Student: The target is a DUF1795 domain-containing protein from Bacillaceae.

Target sequence: MLDEVDRTNFNVLVESLPEEMTLDEYISLATSNTGFEYLSNENYTVDGQEWNEVVSLNHQEGTKLNQRTFMIGTDVYIFSYASLPENYDKHIEVFESITDSVAIQ

Starting nanobody, numbered sequentially along the chain: QVQLQESGGGLVQAGGSLRLSCAASGHTSRISVMGWFRQAPGKEREFVGAINWNGGSTSYADSVKDRFTISRDNAKNTVYLEMNNLKPEDTAVYYCAAAEFSFGLVGIPGFYDYWGQGTQVTVSS

In silico complex, binder last:
Amino acid sequence: MLDEVDRTNFNVLVESLPEEMTLDEYISLATSNTGFEYLSNENYTVDGQEWNEVVSLNHQEGTKLNQRTFMIGTDVYIFSYASLPENYDKHIEVFESITDSVAIQ
Amino acid sequence: QVQLQESGGGLVQAGGSLRLSCAASGHTSRISVMGWFRQAPGKEREFVGAINWNGGSTSYADSVKDRFTISRDNAKNTVYLEMNNLKPEDTAVYYCAAAEFSFGLVGIPGFYDYWGQGTQVTVSS
């Protein structure tokens, strides 16, 4: 008997913008026309740094996502967690712990 | 307005190699990512790979990982898809695409604002 390995995906991307914009402007543009179902979209603060969290369903791929984002100047830091919806709760606390621990200042 | 033009498609034997080009023109200063997608007859368009315009990091679909390589020539506003060890299942129309914002989700067609017209790749056995 072989158990399948649960491979929830976590990545970090830095996206450099051609010009400055606010976090709210970025998130509004980035979440437009995706075809995703957005379950929540909230800003929060960790150690004086503003972050955004979106939770969504990608119905085309059958996945649930949590993305946490902050900006420094024109650099956008995007932390993405993706899983099957039934597996979402298994590892989300690790993702939350890692992103809550990011030292920016 | 950004225009994208693919080239380099054609017929190739299985195990062979082919390089596709995608030239971008127009107002390209706001592009953050360039992607490659493909569509076989009767199937939905599927992600092949992408390259971030700044920094040059690349991402690939599992089905092409280690066989396909994306690179760019910033001076020419051109990205390339180098395809090696081609298989009959790689037969498709290949599209390049460009997006102003990726939100880390380079594999989602809805993030791409601009699309080329496609170039046919046919891999014979």
């Amino acid at each position: 008997m072989l158990d399948e390995v649960d491979r929830t995906n976590f990545n970090v991307l830095v996206e450099s913008l051609p010009e400055e914009m606010t976090l709210d402007e970025y998130i509004s543009l980035a979440t437009s026309n995706t075809g995703f179902e957005y379950l929540s979209n909230e800003n929060y603060t960790v150690d004086g740094q503003e972050w955004n969290e979106v939770v969504s369903l990608n119905h085309q791929e059958g996945t649930k996502l949590n993305q946490r984002t902050f900006m420094i100047g024109t650099d956008v830091y995007i932390f993405s967690y993706a899983s099957l919806p039934e597996n979402y709760d298994k590892h989300i606390e690790v993702f939350e712990s890692i992103t809550d621990s990011v030292a920016i200042q | 307005q950004v225009q994208l033009q693919e080239s380099g498609g054609g017929l190739v034997q299985a195990g062979g190699s082919l390089r596709l080009s995608c030239a971008a023109s127009g107002h390209t200063s706001r592009i953050s990512v360039m992607g490659w997608f493909r569509q076989a007859p009767g199937k939905e368009r599927e992600f092949v790979g992408a390259i971030n315009w700044n920094g040059g990091s690349t991402s690939y679909a599992d089905s092409v990982k280690d066989r396909f390589t994306i690179s760019r020539d910033n001076a020419k506003n051109t990205v390339y898809l180098e395809m090696n060890n081609l298989k009959p299942e790689d037969t498709a129309v290949y599209y390049c695409a460009a997006a102003e914002f990726s939100f880390g989700l380079v594999g989602i067609p809805g993030f791409y604002d601009y699309w080329g017209q496609g170039t046919q790749v046919t891999v014979s056995s």

All structures and binding effects here come from computation rather than measurement.

The first trial is p.Ser29Asn in the binder's CDR1. What happens?

Tutor: It is predicted to be neutral, so the starting design remains the incumbent. Ser29 only grazes target Pro18. The variant has no reliable pose, which leaves the asparagine's contacts unknown.

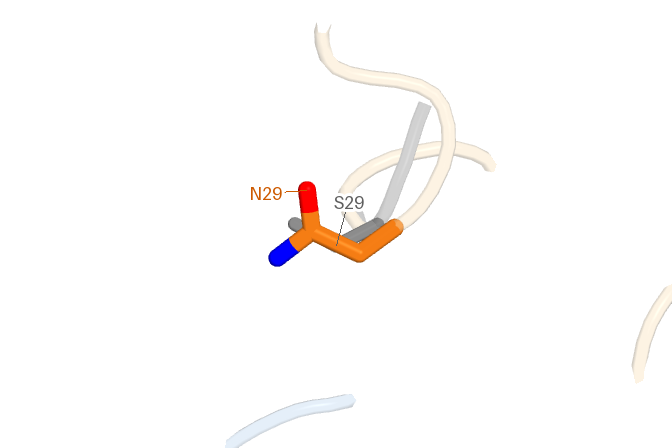
The p.Ser29Asn variant is laid onto the earlier pose, with the old side chain gray, the new one orange and no target residue (blue in these close-ups) near enough to draw. Here and below, any dashes link polar atoms that lie close in one sampled model; a bond that most other predictions lack is treated as absent in the text.

Student: What about p.Ser102Asn with p.Leu105Phe, both in CDR3?

Tutor: The pair is expected to reduce affinity and is dropped. Ser102 hydrogen-bonds to target Glu15 through backbone and side chain, while Leu105 rests against target Phe36 and Gln67. Larger residues may crowd these sites, but the pose is uncertain and neither swap can be singled out.

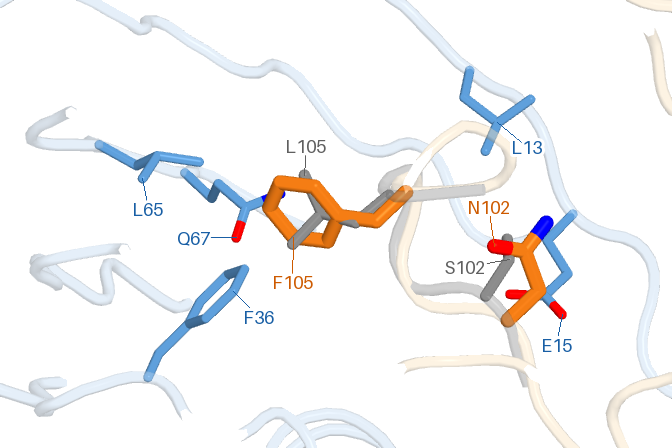
The swaps p.Ser102Asn and p.Leu105Phe appear with target Leu13, Glu15, Phe36, Leu65 and Gln67.

Student: And p.Phe111Gln, further along CDR3?

Tutor: That is expected to enhance affinity greatly, and it becomes the incumbent. Phe111 lies against target Thr34, whereas Gln111 hydrogen-bonds to the backbone of Ala30 in a target helix. Binder Ile108 now covers Thr34. Binder Asn54 loses its packing with target Ser16, and binder Phe103 its backbone bond to target Tyr26, but the amide's new bond, which a phenyl ring cannot make, plausibly outweighs those losses.

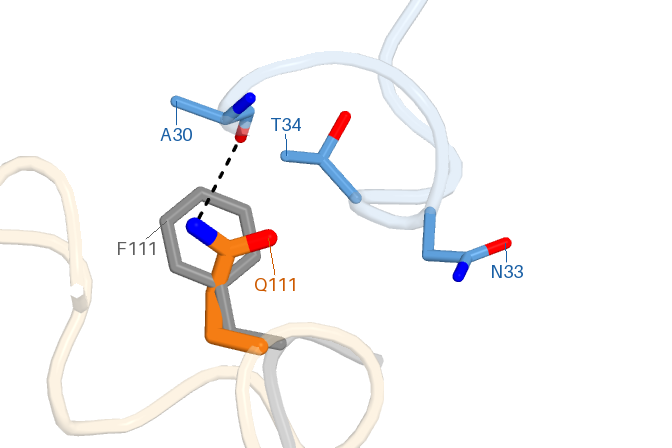
Here p.Phe111Gln is shown beside target Ala30, Asn33 and Thr34.

Student: How does p.Ser102Leu fare on that background?

Tutor: It is predicted to be strongly deleterious, so Ser102 stays. Leucine keeps the backbone bond to target Glu15 but has no hydroxyl for the side-chain bond. Binder Ser32 also loses its bond to Glu15, and Ile108 leaves target Thr34. A greasy group seems a poor neighbour for this carboxylate.

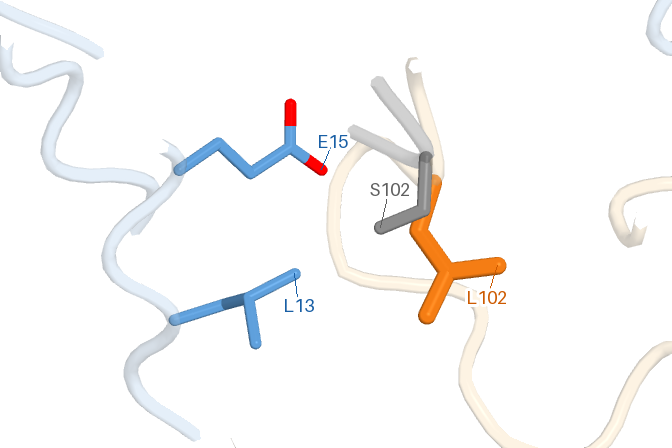
Target Leu13 and Glu15 are drawn around p.Ser102Leu.

Student: Suppose we combine p.Ser32Gly in CDR1 with p.Gly110Tyr in CDR3.

Tutor: Together they are expected to hurt badly, and neither is kept. Gly32 gives up the serine's hydrogen bond to target Glu15, while Tyr110 merely brushes target Asn33, as glycine does. The pose shifts: binder Phe103 gains target Leu29, but binder Arg30, Asn54 and Phe101 lose interactions with target Pro18, Ser16 and Tyr26, respectively. Either swap could be responsible.

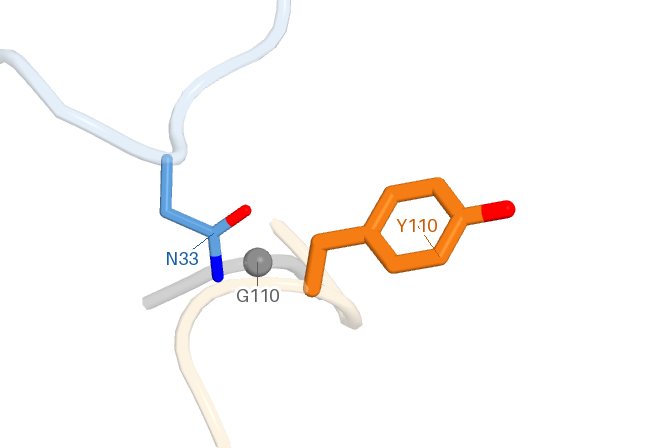
This view shows p.Gly110Tyr with target Asn33.

Student: What does p.Gly110Val do alone?

Tutor: A large reduction in affinity is expected, so the incumbent stands. Gly110 hardly meets target Asn33, and the valine variant cannot be placed reliably, so contacts do not explain this. Perhaps CDR3 needs glycine's backbone freedom or its small size here.

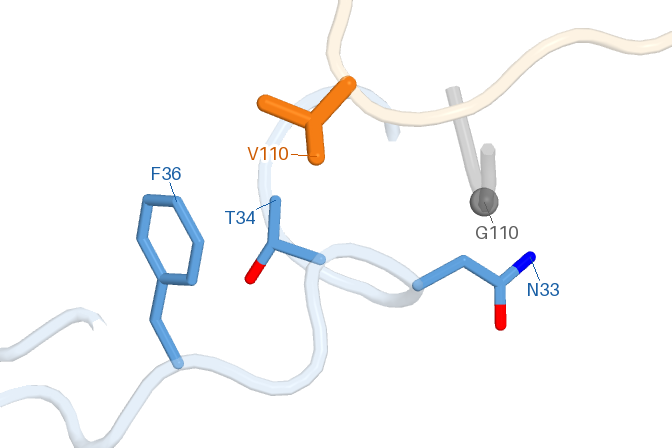
The p.Gly110Val variant is laid onto the earlier pose near target Asn33, Thr34 and Phe36.

Student: How about p.Phe103Leu in CDR3?

Tutor: This swap is predicted to be beneficial and is carried forward. Phe103 sits between the target's helix (Tyr26, Ile27, Ala30, Thr31) and strands (Val54, Gln67, Ile78). Leu103 touches a smaller patch of Tyr26, Gln67, Thr69 and Ile78, keeps the backbone bonds to Glu15 and Gln67, and restores the one to Tyr26. Elsewhere, binder Asn54 trades its bond to target Ser16 for packing, and binder Arg30 leaves target Pro18. The smaller hydrophobe may let the loop's backbone seat better.

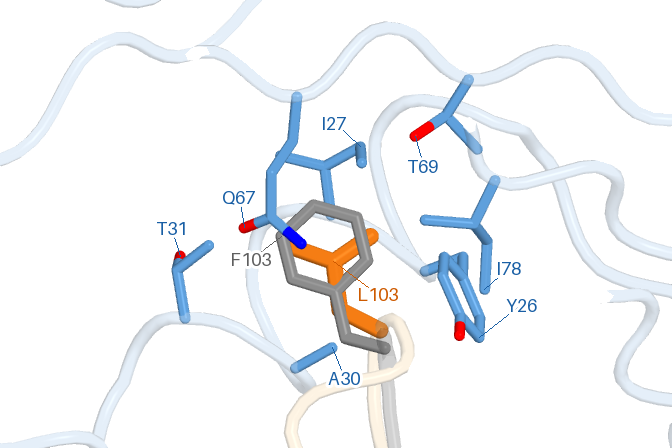
The swap p.Phe103Leu is shown among target Tyr26, Ile27, Ala30, Thr31, Gln67, Thr69 and Ile78.

Student: With Leu103 in place, what comes of p.Gln111His?

Tutor: It is expected to hurt a great deal, and Gln111 remains. Histidine can also donate a hydrogen bond, but its rigid ring may not reach the backbone of target Ala30 as glutamine does. Without a dependable pose, that is conjecture.

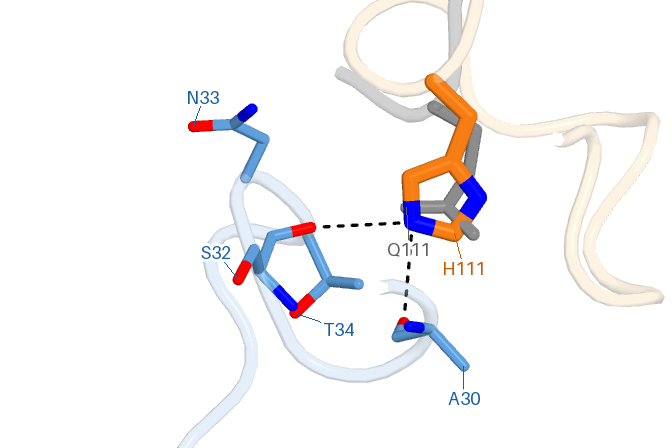
Target Ala30, Ser32, Asn33 and Thr34 surround p.Gln111His.

Student: Take p.Val33His in CDR1 together with p.Gly110Leu.

Tutor: The combination is predicted to be highly deleterious and is set aside. Val33 only skims target Glu15, as Gly110 does target Asn33, and no trustworthy pose emerges for the variant. The result fits a preference for glycine at 110, though His33 may contribute.

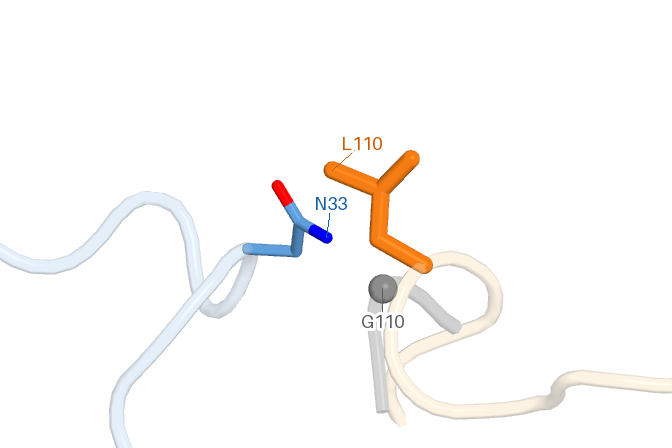
Here p.Gly110Leu appears next to target Asn33.

Student: What if p.Gln111Phe restores the original residue?

Tutor: Affinity is expected to fall sharply, so the incumbent is unchanged. The pose is uncertain, but phenylalanine's side chain cannot hydrogen-bond to target Ala30. Glutamine's predicted advantage thus holds with either residue tried at 103.

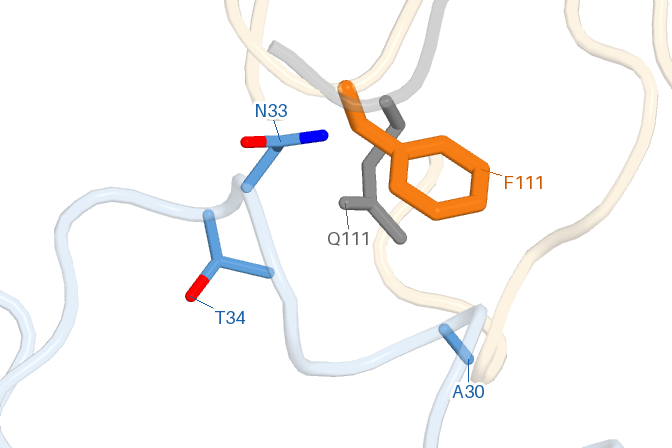
The swap p.Gln111Phe is drawn with target Ala30, Asn33 and Thr34.

Student: And p.Leu105Phe by itself?

Tutor: It is predicted to be severely deleterious, and Leu105 stays. Leucine nestles against target Phe36 and Gln67. One might imagine a ring stacking with Phe36, but the variant yields no reliable pose. A wider, flatter side chain may simply not fit.

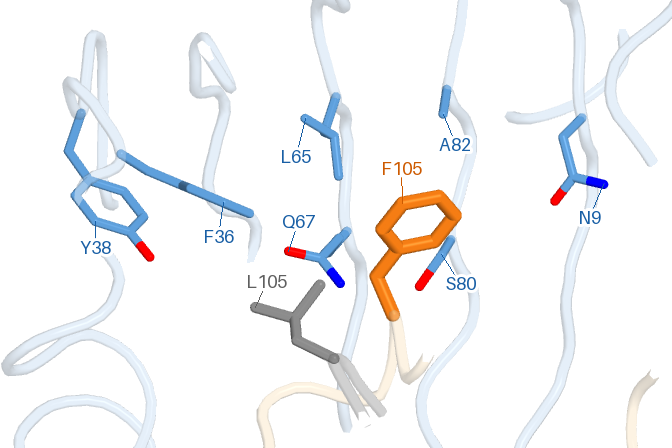
This close-up shows p.Leu105Phe near target Phe36, Tyr38, Leu65 and Gln67.

Student: Consider p.Asn52Phe in CDR2, along with p.Leu105Asn and p.Gln111Asn.

Tutor: The set is expected to reduce affinity greatly and is discarded. Position 52 exchanges a hydrogen bond to the backbone of target Val14 for contact with Leu13. Asn105 still touches target Phe36 and bonds to Gln67, but offers less nonpolar surface. Asn111, a carbon shorter than glutamine, only grazes target Ala30, Asn33 and Thr34. Its missing bond to Ala30 is a plausible cause, though the swaps cannot be separated.

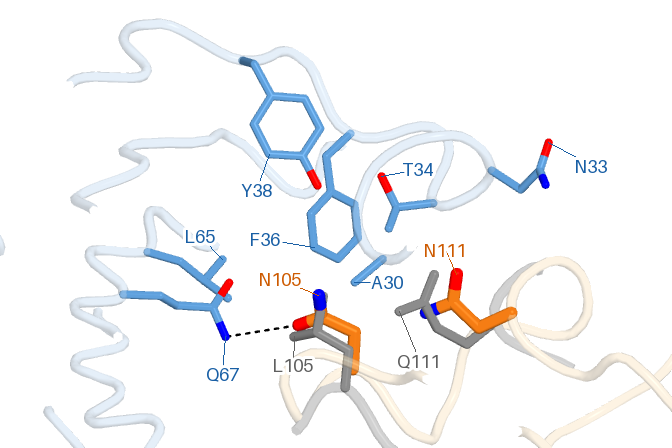
The swaps p.Leu105Asn and p.Gln111Asn appear with target Ala30, Asn33, Thr34, Phe36 and Gln67.

Student: What about p.Asn52Met with p.Asn54Arg, both in CDR2?

Tutor: These are expected to help, and they give the new incumbent. Met52 gives up the bond to target Val14 and lies across Leu13 and Glu15. Arg54 keeps the contact with target Ser16, adds a hydrogen bond to its backbone and reaches Pro18. Long, flexible side chains may cover this strand better, although the credit belongs to the pair.

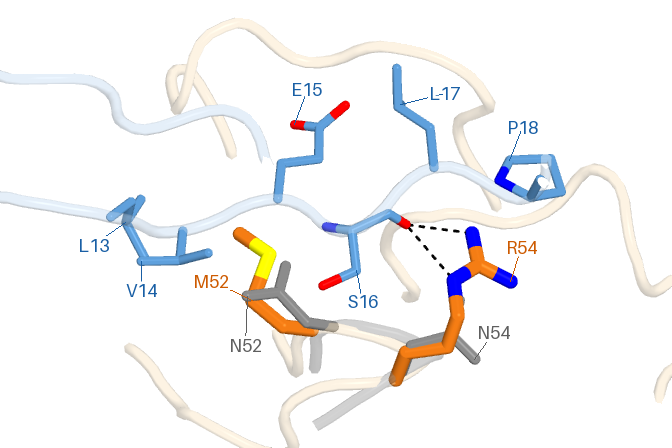
Both p.Asn52Met and p.Asn54Arg are shown along target Leu13 through Pro18.

Student: Now take p.Ser29Phe and p.Met34Val in CDR1, plus p.Val106Leu in CDR3.

Tutor: The trio is predicted to be beneficial, and all are retained. Phe29, like serine, only brushes target Pro18, and neither residue at binder position 34 makes a steady target contact. Leu106 settles against target Leu13, which valine scarcely reaches, while binder Leu103 loses target Thr69. The new hydrophobic contact is the most visible explanation, but it is not tested alone.

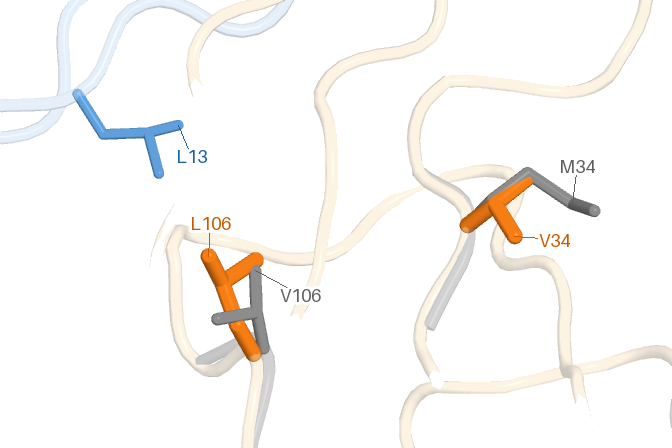
The swaps p.Val106Leu and p.Met34Val are shown with target Leu13.

Student: How does p.Ser32Leu turn out?

Tutor: It is expected to hurt considerably, so the binder keeps Ser32. Both residues touch target Glu15. Binder Gly104 gains a backbone bond to Glu15, while Arg54 loses its packing against target Ser16. These changes do not clearly explain so large an effect, though a small polar residue may suit the space beside the carboxylate better.

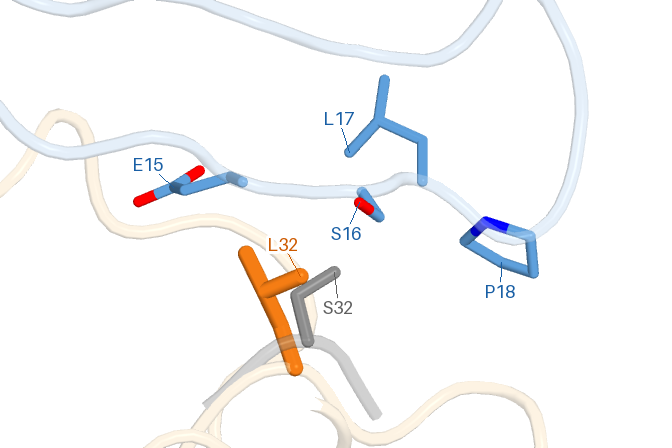
Target Glu15, Ser16, Leu17 and Pro18 are drawn beside p.Ser32Leu.

Student: What follows from reverting with p.Phe29Ser and p.Gln111Phe together?

Tutor: A steep drop in affinity is expected, and the incumbent holds. Phe29 has little contact with target Pro18 to lose, whereas Gln111 bonds to target Ala30. The variant's pose is unreliable, but p.Gln111Phe alone is already predicted to hurt badly, so this says little about position 29.

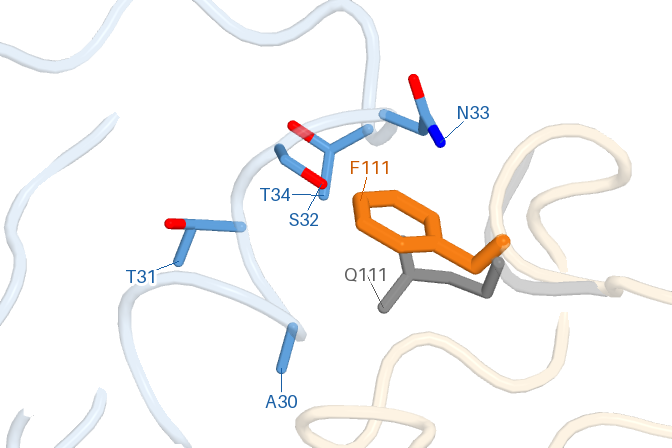
The variant carrying p.Gln111Phe is laid onto the earlier pose beside target Ala30 through Thr34.

Student: And p.Met52Phe with p.Leu105Met?

Tutor: That pair is predicted to be deleterious and is not adopted. Phe52 keeps target Leu13 and adds Glu15, which Met52 no longer touches in the incumbent. Met105 keeps target Phe36 and Gln67 and extends to Thr34, while binder Ile108 loses Thr34. Binder Leu103 gains target Ile27 and Thr69. The broader contact does not explain the outcome, and neither swap is isolated.

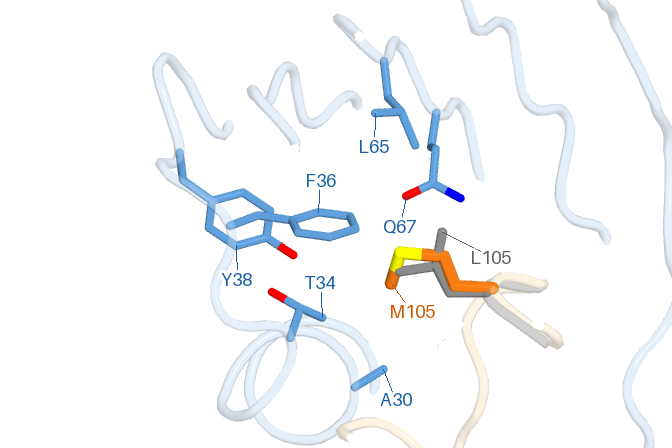
Here p.Leu105Met appears with target Ala30, Thr34, Phe36 and Gln67.

Student: Which design is best overall?

Tutor: The incumbent, which carries p.Ser29Phe, p.Met34Val, p.Asn52Met, p.Asn54Arg, p.Phe103Leu, p.Val106Leu and p.Phe111Gln. Its interface is modelled with confidence, and its predicted affinity is far above that of the starting design.

Its sequence is: QVQLQESGGGLVQAGGSLRLSCAASGHTFRISVVGWFRQAPGKEREFVGAIMWRGGSTSYADSVKDRFTISRDNAKNTVYLEMNNLKPEDTAVYYCAAAEFSLGLLGIPGQYDYWGQGTQVTVSS

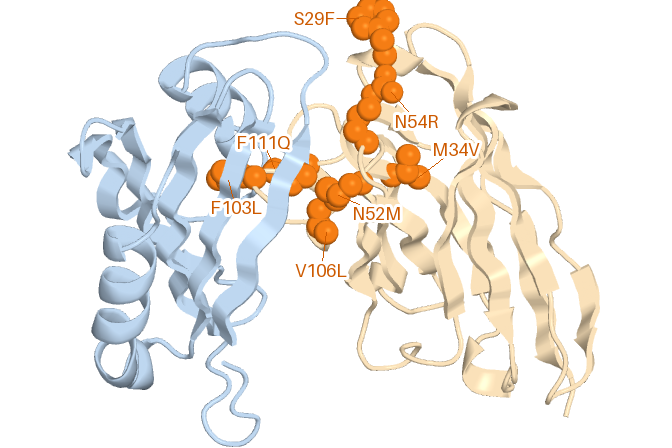
The whole final complex shows the target in pale blue and the binder in pale orange, with side chains that differ from the start as orange spheres.

Student: What does this target want from a binder?

Tutor: The predictions favor a hydrophobic CDR3 held by well-placed hydrogen bonds. Binder Phe101, never varied here, covers target Leu17, Met21, Tyr26, Leu29 and Ala30. Leucine is preferred at 103, against target Tyr26, Gln67 and Ile78, and at 105, against target Phe36 and Gln67. Ile108 covers target Thr34 and Phe36.

Among polar residues, they favor glutamine at 111, able to reach the backbone of target Ala30, and small serines at 102 and 32 beside target Glu15. Met52 and Leu106 against target Leu13, and Arg54 against target Ser16, are also favored, though each is supported only as part of a combination.

They disfavor rings at 105 and 111, leucine at 32 or 102, and larger residues in place of Gly110. Extra contact alone is a poor guide, since the predictions seem to reward side chains whose size, reach and polarity match their site.